# Side-chain swaps in a minibinder against a family 2 G-protein coupled receptor domain protein

A helix covered mostly in nonpolar side chains, with a few charged groups toward its ends, offers a binder a long surface and few hydrogen-bond partners. This was the problem posed by the target, a G-protein coupled receptors family 2 profile 1 domain-containing protein from Percomorphaceae.

Target sequence: MSHVVKIQFVCAVIIFMLQNLKILENEYKCRLKMNQDPPYNKSGLYCSRNWDGWLCWDDTPARTYASQSCPRYYFDLEPTEKATKYCGEDGQWFVHPNSSTTWTNYTLCGINFKDKLRVMST

Starting binder, 94 residues: NAIFEIAKALAAAAKEIARVLMDDDDDDDDDFNRAPRERFREPLEELRELLRRFVEPLDGDEDDMEFLVRRLRRVLERMAEIVMEELRERERRR

A model of the two together, with the target as the first chain:
Amino acid sequence: MSHVVKIQFVCAVIIFMLQNLKILENEYKCRLKMNQDPPYNKSGLYCSRNWDGWLCWDDTPARTYASQSCPRYYFDLEPTEKATKYCGEDGQWFVHPNSSTTWTNYTLCGINFKDKLRVMST
Amino acid sequence: NAIFEIAKALAAAAKEIARVLMDDDDDDDDDFNRAPRERFREPLEELRELLRRFVEPLDGDEDDMEFLVRRLRRVLERMAEIVMEELRERERRR
């Protein structure tokens, strides 16, 4: 393997590590925020605050699409677009039919989001 | 649990960097220049040590986590600077 190829590989791995470290930092900040925020103080059903692996979601009333900017990790996603997450009428976050876990709609954030950064899940 | 999986991925990635940089695979493209391997030696050792601490069970002290994350980022940024210099130097030699 040539020195150029070795250095390019090292560069790619460093970028991967920085992206994962940023994800970890954001999870830590989210858990701290969830721990410090006051209990939900409105009437009615709601979905509890939640870290979904990339973004932090606040307590959200039932029948509501929560929305926030796409995450900005080192892979240059669509920064002007929004990720969304639906809180159902029963106070439970939407679970995609193809998954047994809660699901966030990252489709507007760009297909490269999933291809460039892989957070090891199962 | 997700924190543990990310820490394992970071440790595996650091091991791959070390393997690639220390692999003396008979690529003698550089007469007497061993500087690339030497330049990464110290930051790789620091990275390995920090990741060891990061993977070990902590007592949930938030200050310890923030401190380790900051040091890890700084080491990775130093390694990125070395990479950029290596690439610029090779372009100048052409």

All structures and outcomes described here came from computational prediction, and none was measured in an assay.

In the starting model, binder helices 1 and 3 ran along the target helix from His3 to Tyr28, with further contacts from helix 2 and an acidic loop. Each trial was built on and compared with the baseline, the best design up to that point.

## Trial 1: E5D

E5D was predicted to be tolerated. Neither glutamate nor the shorter aspartate made steady target contact from this helix 1 position. In the binder's loop, Asp26 gained contact with target Met1, while Asp25 lost its salt bridge to target Lys6. The swap was not kept.

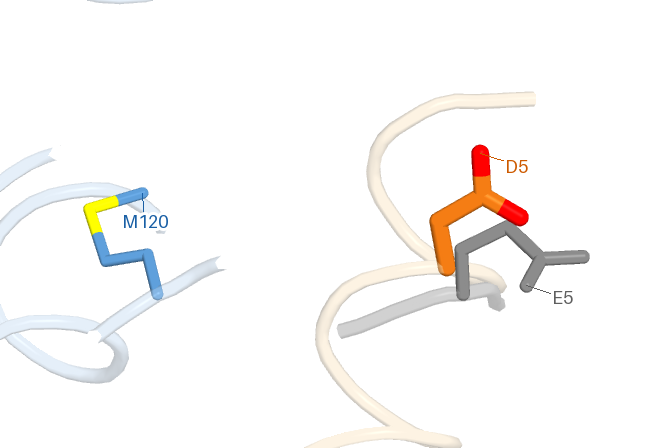
E5D near target Met120, with the old side chain in gray, the new one in orange and the target in blue. Only one of the repeated predictions is pictured each time, with dashes for its possible hydrogen bonds; the description keeps to bonds found in a majority of the models.

## Trial 2: L76N

L76N brought a large predicted loss and was discarded. Binder Leu76, in helix 3, had rested against target Met17 and Leu18. The variant could not be placed reliably, so its contacts were unknown, but burying a polar amide among these nonpolar side chains would probably be costly.

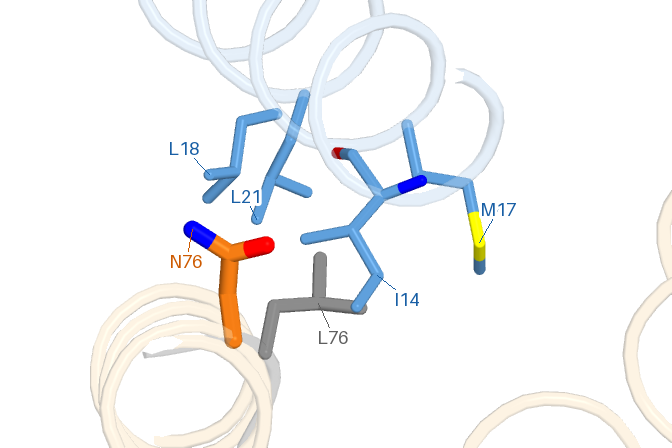
L76N laid onto the earlier design's pose, with target Ile14, Met17, Leu18 and Leu21.

## Trial 3: A80L

With A80L, the modelled interaction got stronger. Alanine in helix 3 had only grazed target Ile14, whereas leucine packed against it. The longer side chain apparently filled spare room, outweighing the loss of two polar links between the binder's loop and target Lys6. A80L entered the baseline.

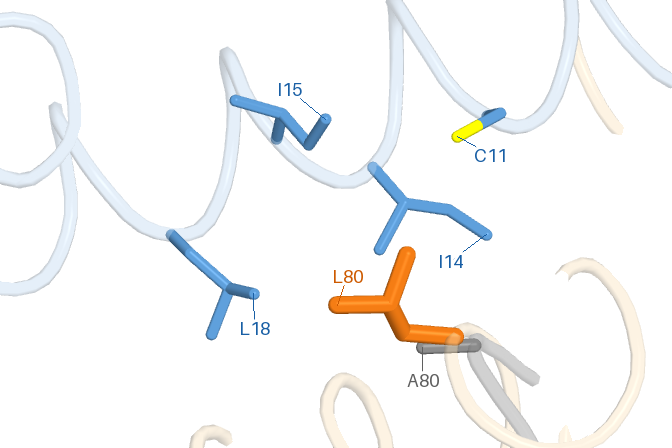
A80L with target Cys11, Ile14, Ile15 and Leu18.

## Trial 4: L76F

L76F was computed to be unfavorable. Phenylalanine kept leucine's contacts with target Ile14, Met17 and Leu18 and added Leu21. Contacts shifted elsewhere, however: binder Ile3 moved from target Leu24 to Tyr28, and binder Leu47 lost target Met17. The ring may have been too bulky to fit without disturbing its surroundings. Leucine stayed.

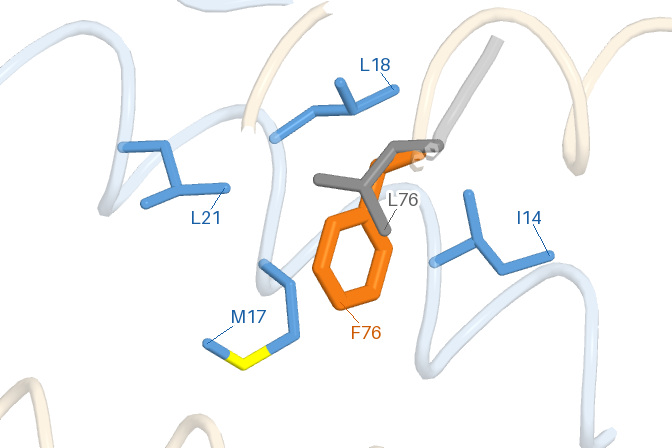
L76F with target Ile14, Met17, Leu18 and Leu21.

## Trial 5: L80H

L80H left predicted binding about the same. Histidine lay against target Ile14 as leucine had, which suggested that the earlier gain at this position owed more to reach than to strictly nonpolar chemistry. The baseline retained Leu80.

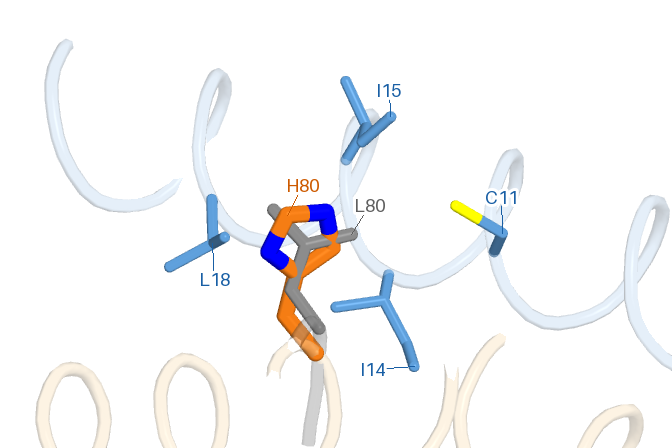
L80H with target Cys11, Ile14, Ile15 and Leu18.

## Trial 6: I3M

The I3M swap was computed to be neutral and was not adopted. Isoleucine, near the start of helix 1, had touched target Leu24, and methionine also reached Glu27 and Tyr28. The wider contact brought no evident benefit, perhaps because a flexible side chain is costly to immobilize.

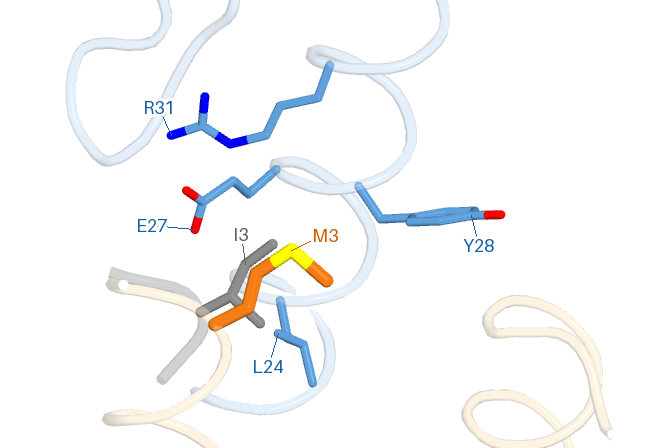
I3M with target Leu24, Glu27, Tyr28 and Arg31.

## Trial 7: N33H

N33H made little difference to the modelled interaction. Asparagine in helix 2 had only brushed target His3, and histidine settled against it. This contact at the end of the site seemed to count for little, and the binder kept Asn33.

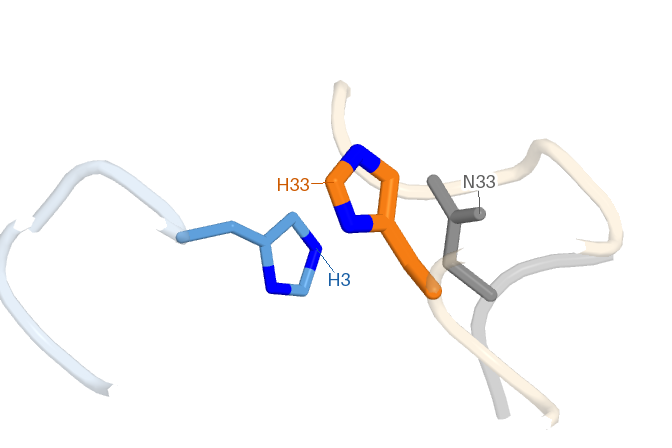
N33H with target His3.

## Trial 8: F40H+M65I+R73K

F40H+M65I+R73K was predicted to be severely damaging and was dropped. In the baseline, binder Phe40 and Met65 had made only marginal contact with target Val10 and Leu24, respectively, while binder Arg73 formed a salt bridge with target Glu25. No dependable arrangement emerged for the variant. A weakened salt bridge or disturbed packing between the binder's helices could have contributed, but no single swap could be blamed.

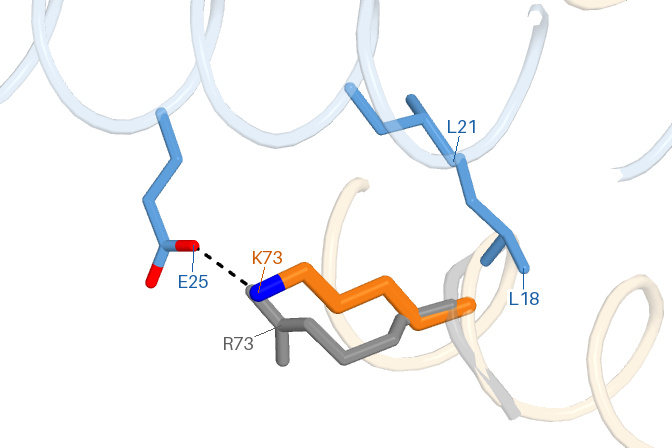
R73K with target Leu18, Leu21 and Glu25.

## Trial 9: D23H

Predicted binding was essentially unchanged by D23H. The loop aspartate had scarcely reached target Lys6, and histidine made no lasting contact, so there was probably little to lose. The baseline stood.

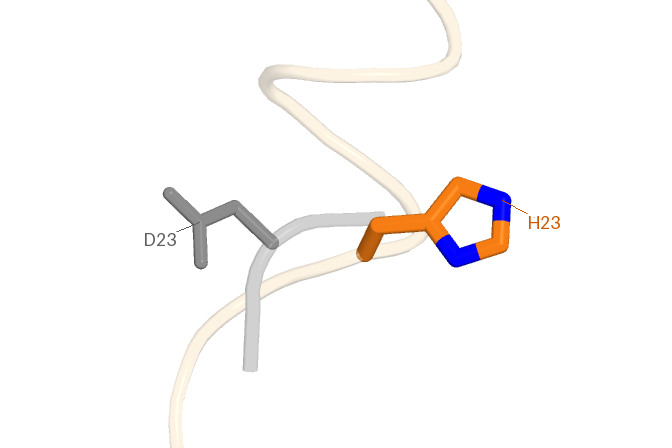
D23H, with no target residue close enough to be drawn.

## Trial 10: V69F

V69F was predicted to strengthen binding. Valine in helix 3 had contacted target Leu21 and Glu25; phenylalanine kept both and extended to Leu24 and Tyr28. A broad aromatic ring plausibly suited this patch, which spans successive turns of the target helix. The backbone of binder Asp23 also regained its hydrogen bond to target Lys6. V69F was carried forward with A80L.

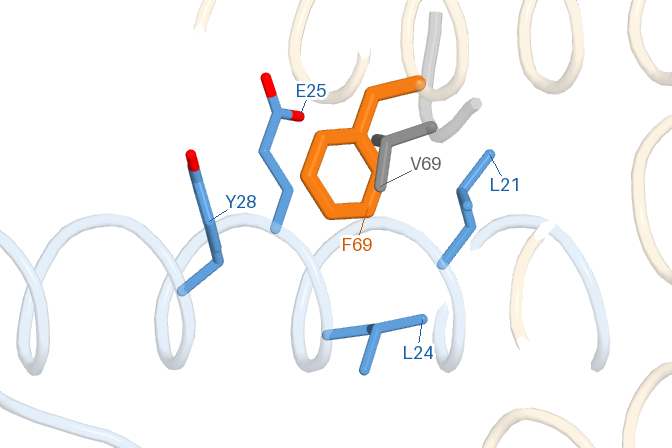
V69F with target Leu21, Leu24, Glu25 and Tyr28.

## Trial 11: D26Q+R73K+E86Y

D26Q+R73K+E86Y was predicted to be tolerated, and was not kept. Binder Gln26 lost the aspartate's salt bridge to target Lys6, and binder Tyr86 stayed against target Ile7 but gave up a hydrogen bond to His3. These polar links appeared dispensable, although the swaps could have offset one another. Binder Lys73 only skimmed the target, as arginine did in this baseline, so its part in trial 8 remained unresolved.

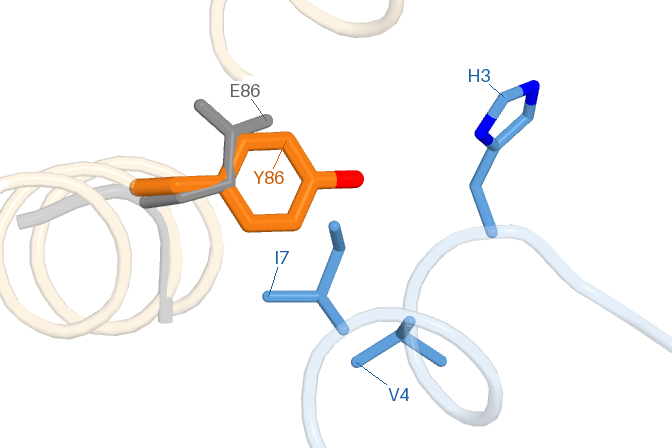
E86Y with target His3, Val4 and Ile7.

## Trial 12: I6A+A13L+L72I

I6A+A13L+L72I produced a predicted gain. In helix 1, binder Ala13 had touched only target Met17, whereas leucine covered Val13, Phe16 and Met17. Binder Ala6 kept target Leu24 but lost Asn20, and binder Ile72 remained on target Leu21. Elsewhere, binder Asp25 recovered its salt bridge to target Lys6 and binder Leu80 reached target Ile15, while helix 2 lost some packing. Fuller coverage of a nonpolar patch by Leu13 was a plausible cause, but no variant isolated it. All three swaps joined the baseline.

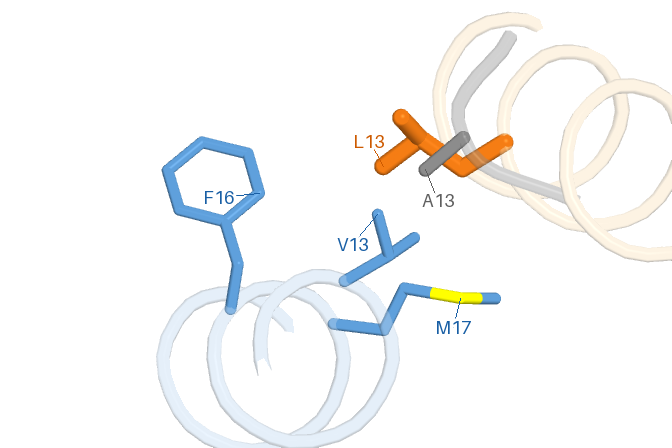
A13L with target Val13, Phe16 and Met17.

## Trial 13: D30P

The modelled interaction held steady with D30P. Proline lost the loop aspartate's contact with target His3, and the salt bridge from binder Asp25 to target Lys6 also disappeared. This again suggested that the loop's contacts contributed little. The swap was set aside.

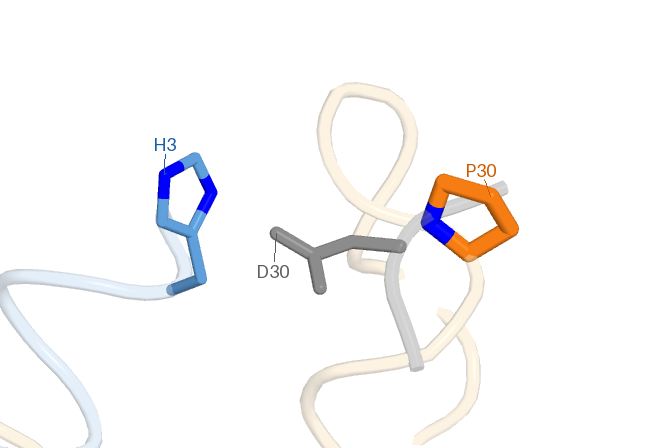
D30P with target His3.

## Trial 14: A11L+D30P+D31L

A11L+D30P+D31L gave neither a predicted gain nor a loss. Binder positions 11 and 31 had no steady target contact before or after, and Pro30 again lacked the contact with target His3. The added leucines presumably had no target surface to bury, and none of the swaps was retained.

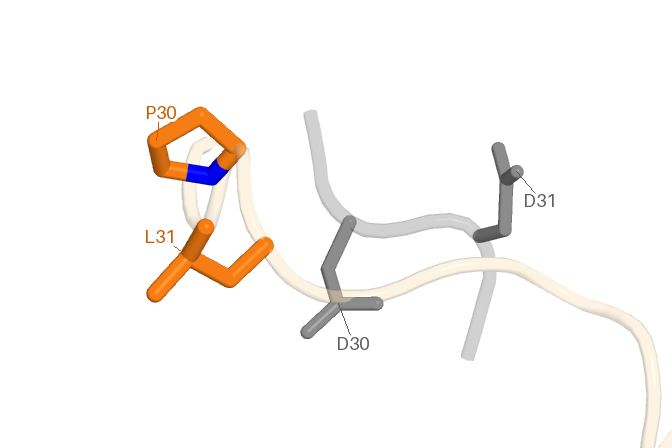
D30P and D31L, with the old binder laid onto the new pose and no target residue close enough to be drawn.

## Trial 15: F69M

F69M was predicted to weaken binding. Methionine touched the same target residues as phenylalanine, namely Leu21, Leu24, Glu25 and Tyr28, so these contacts alone did not explain the result. A flat, rigid ring may have covered the patch more closely than a flexible chain could. The binder kept Phe69.

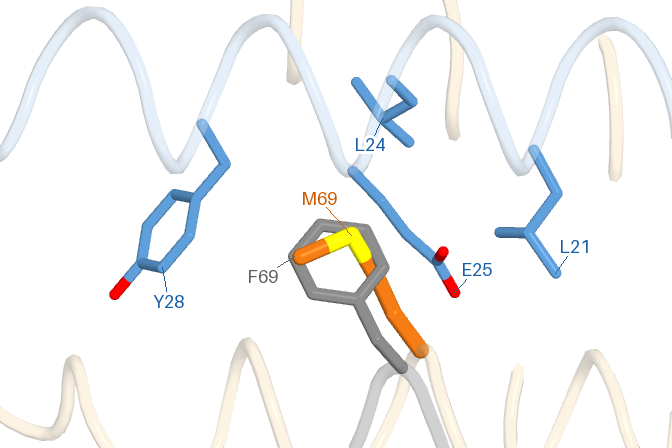
F69M with target Leu21, Leu24, Glu25 and Tyr28.

## Trial 16: V20I+E62R+F69M

With V20I+E62R+F69M, the modelled interaction got weaker. Binder Ile20 added target Val10 to valine's contacts with Lys6 and Phe9. Binder position 62 exchanged packing against target Leu32 for a backbone hydrogen bond to Tyr28, and binder Met69 again kept the ring's partners. Because F69M had been unfavorable alone, it was the likeliest cause, and the other swaps did not rescue it. The baseline was unchanged.

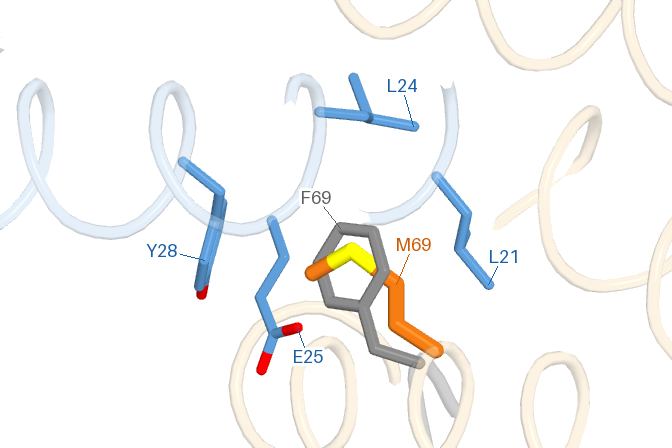
F69M in the triple variant, with target Leu21, Leu24, Glu25 and Tyr28.

## The resulting design

The best design was the product of trial 12, carrying I6A+A13L+V69F+L72I+A80L. Its predicted binding was far stronger than that of the starting binder, and its interface was modelled with confidence.

Final sequence: NAIFEAAKALAALAKEIARVLMDDDDDDDDDFNRAPRERFREPLEELRELLRRFVEPLDGDEDDMEFLFRRIRRVLERMLEIVMEELRERERRR

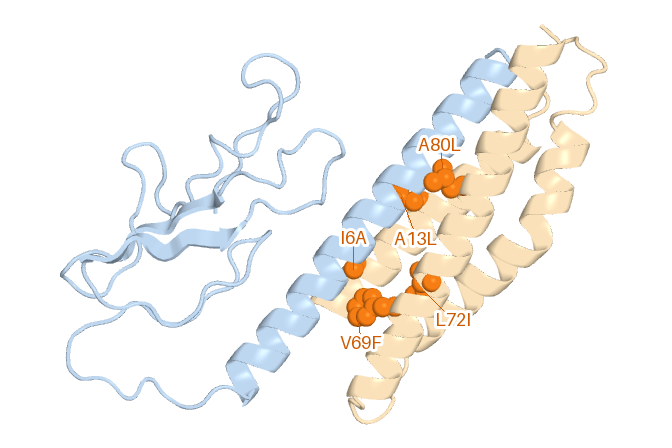
The whole final complex, with the target in pale blue, the binder in pale orange and side chains that differ from the start as orange spheres.

## What this target wants from a binder

The predictions favored a continuous, mostly nonpolar face with side chains sized to fit the target helix. The clearest preferences lay in binder helix 3. Position 69 did best with an aromatic ring across target Leu21, Leu24, Glu25 and Tyr28. Position 76 favored leucine against target Met17 and Leu18. Position 80 needed enough length to reach target Ile14, which both leucine and histidine supplied. In helix 1, Leu13 against target Val13, Phe16 and Met17 was favored in combination with binder Ala6 and Ile72.

The predictions argued against asparagine or phenylalanine at binder position 76, methionine at position 69, and the combination F40H+M65I+R73K. They showed no reward for leucines that did not reach the target, or for reworking contacts around target His3 and Lys6. Touching more target residues was not enough by itself: the computed gains came with larger side chains that apparently had room to settle on the target's nonpolar stretch.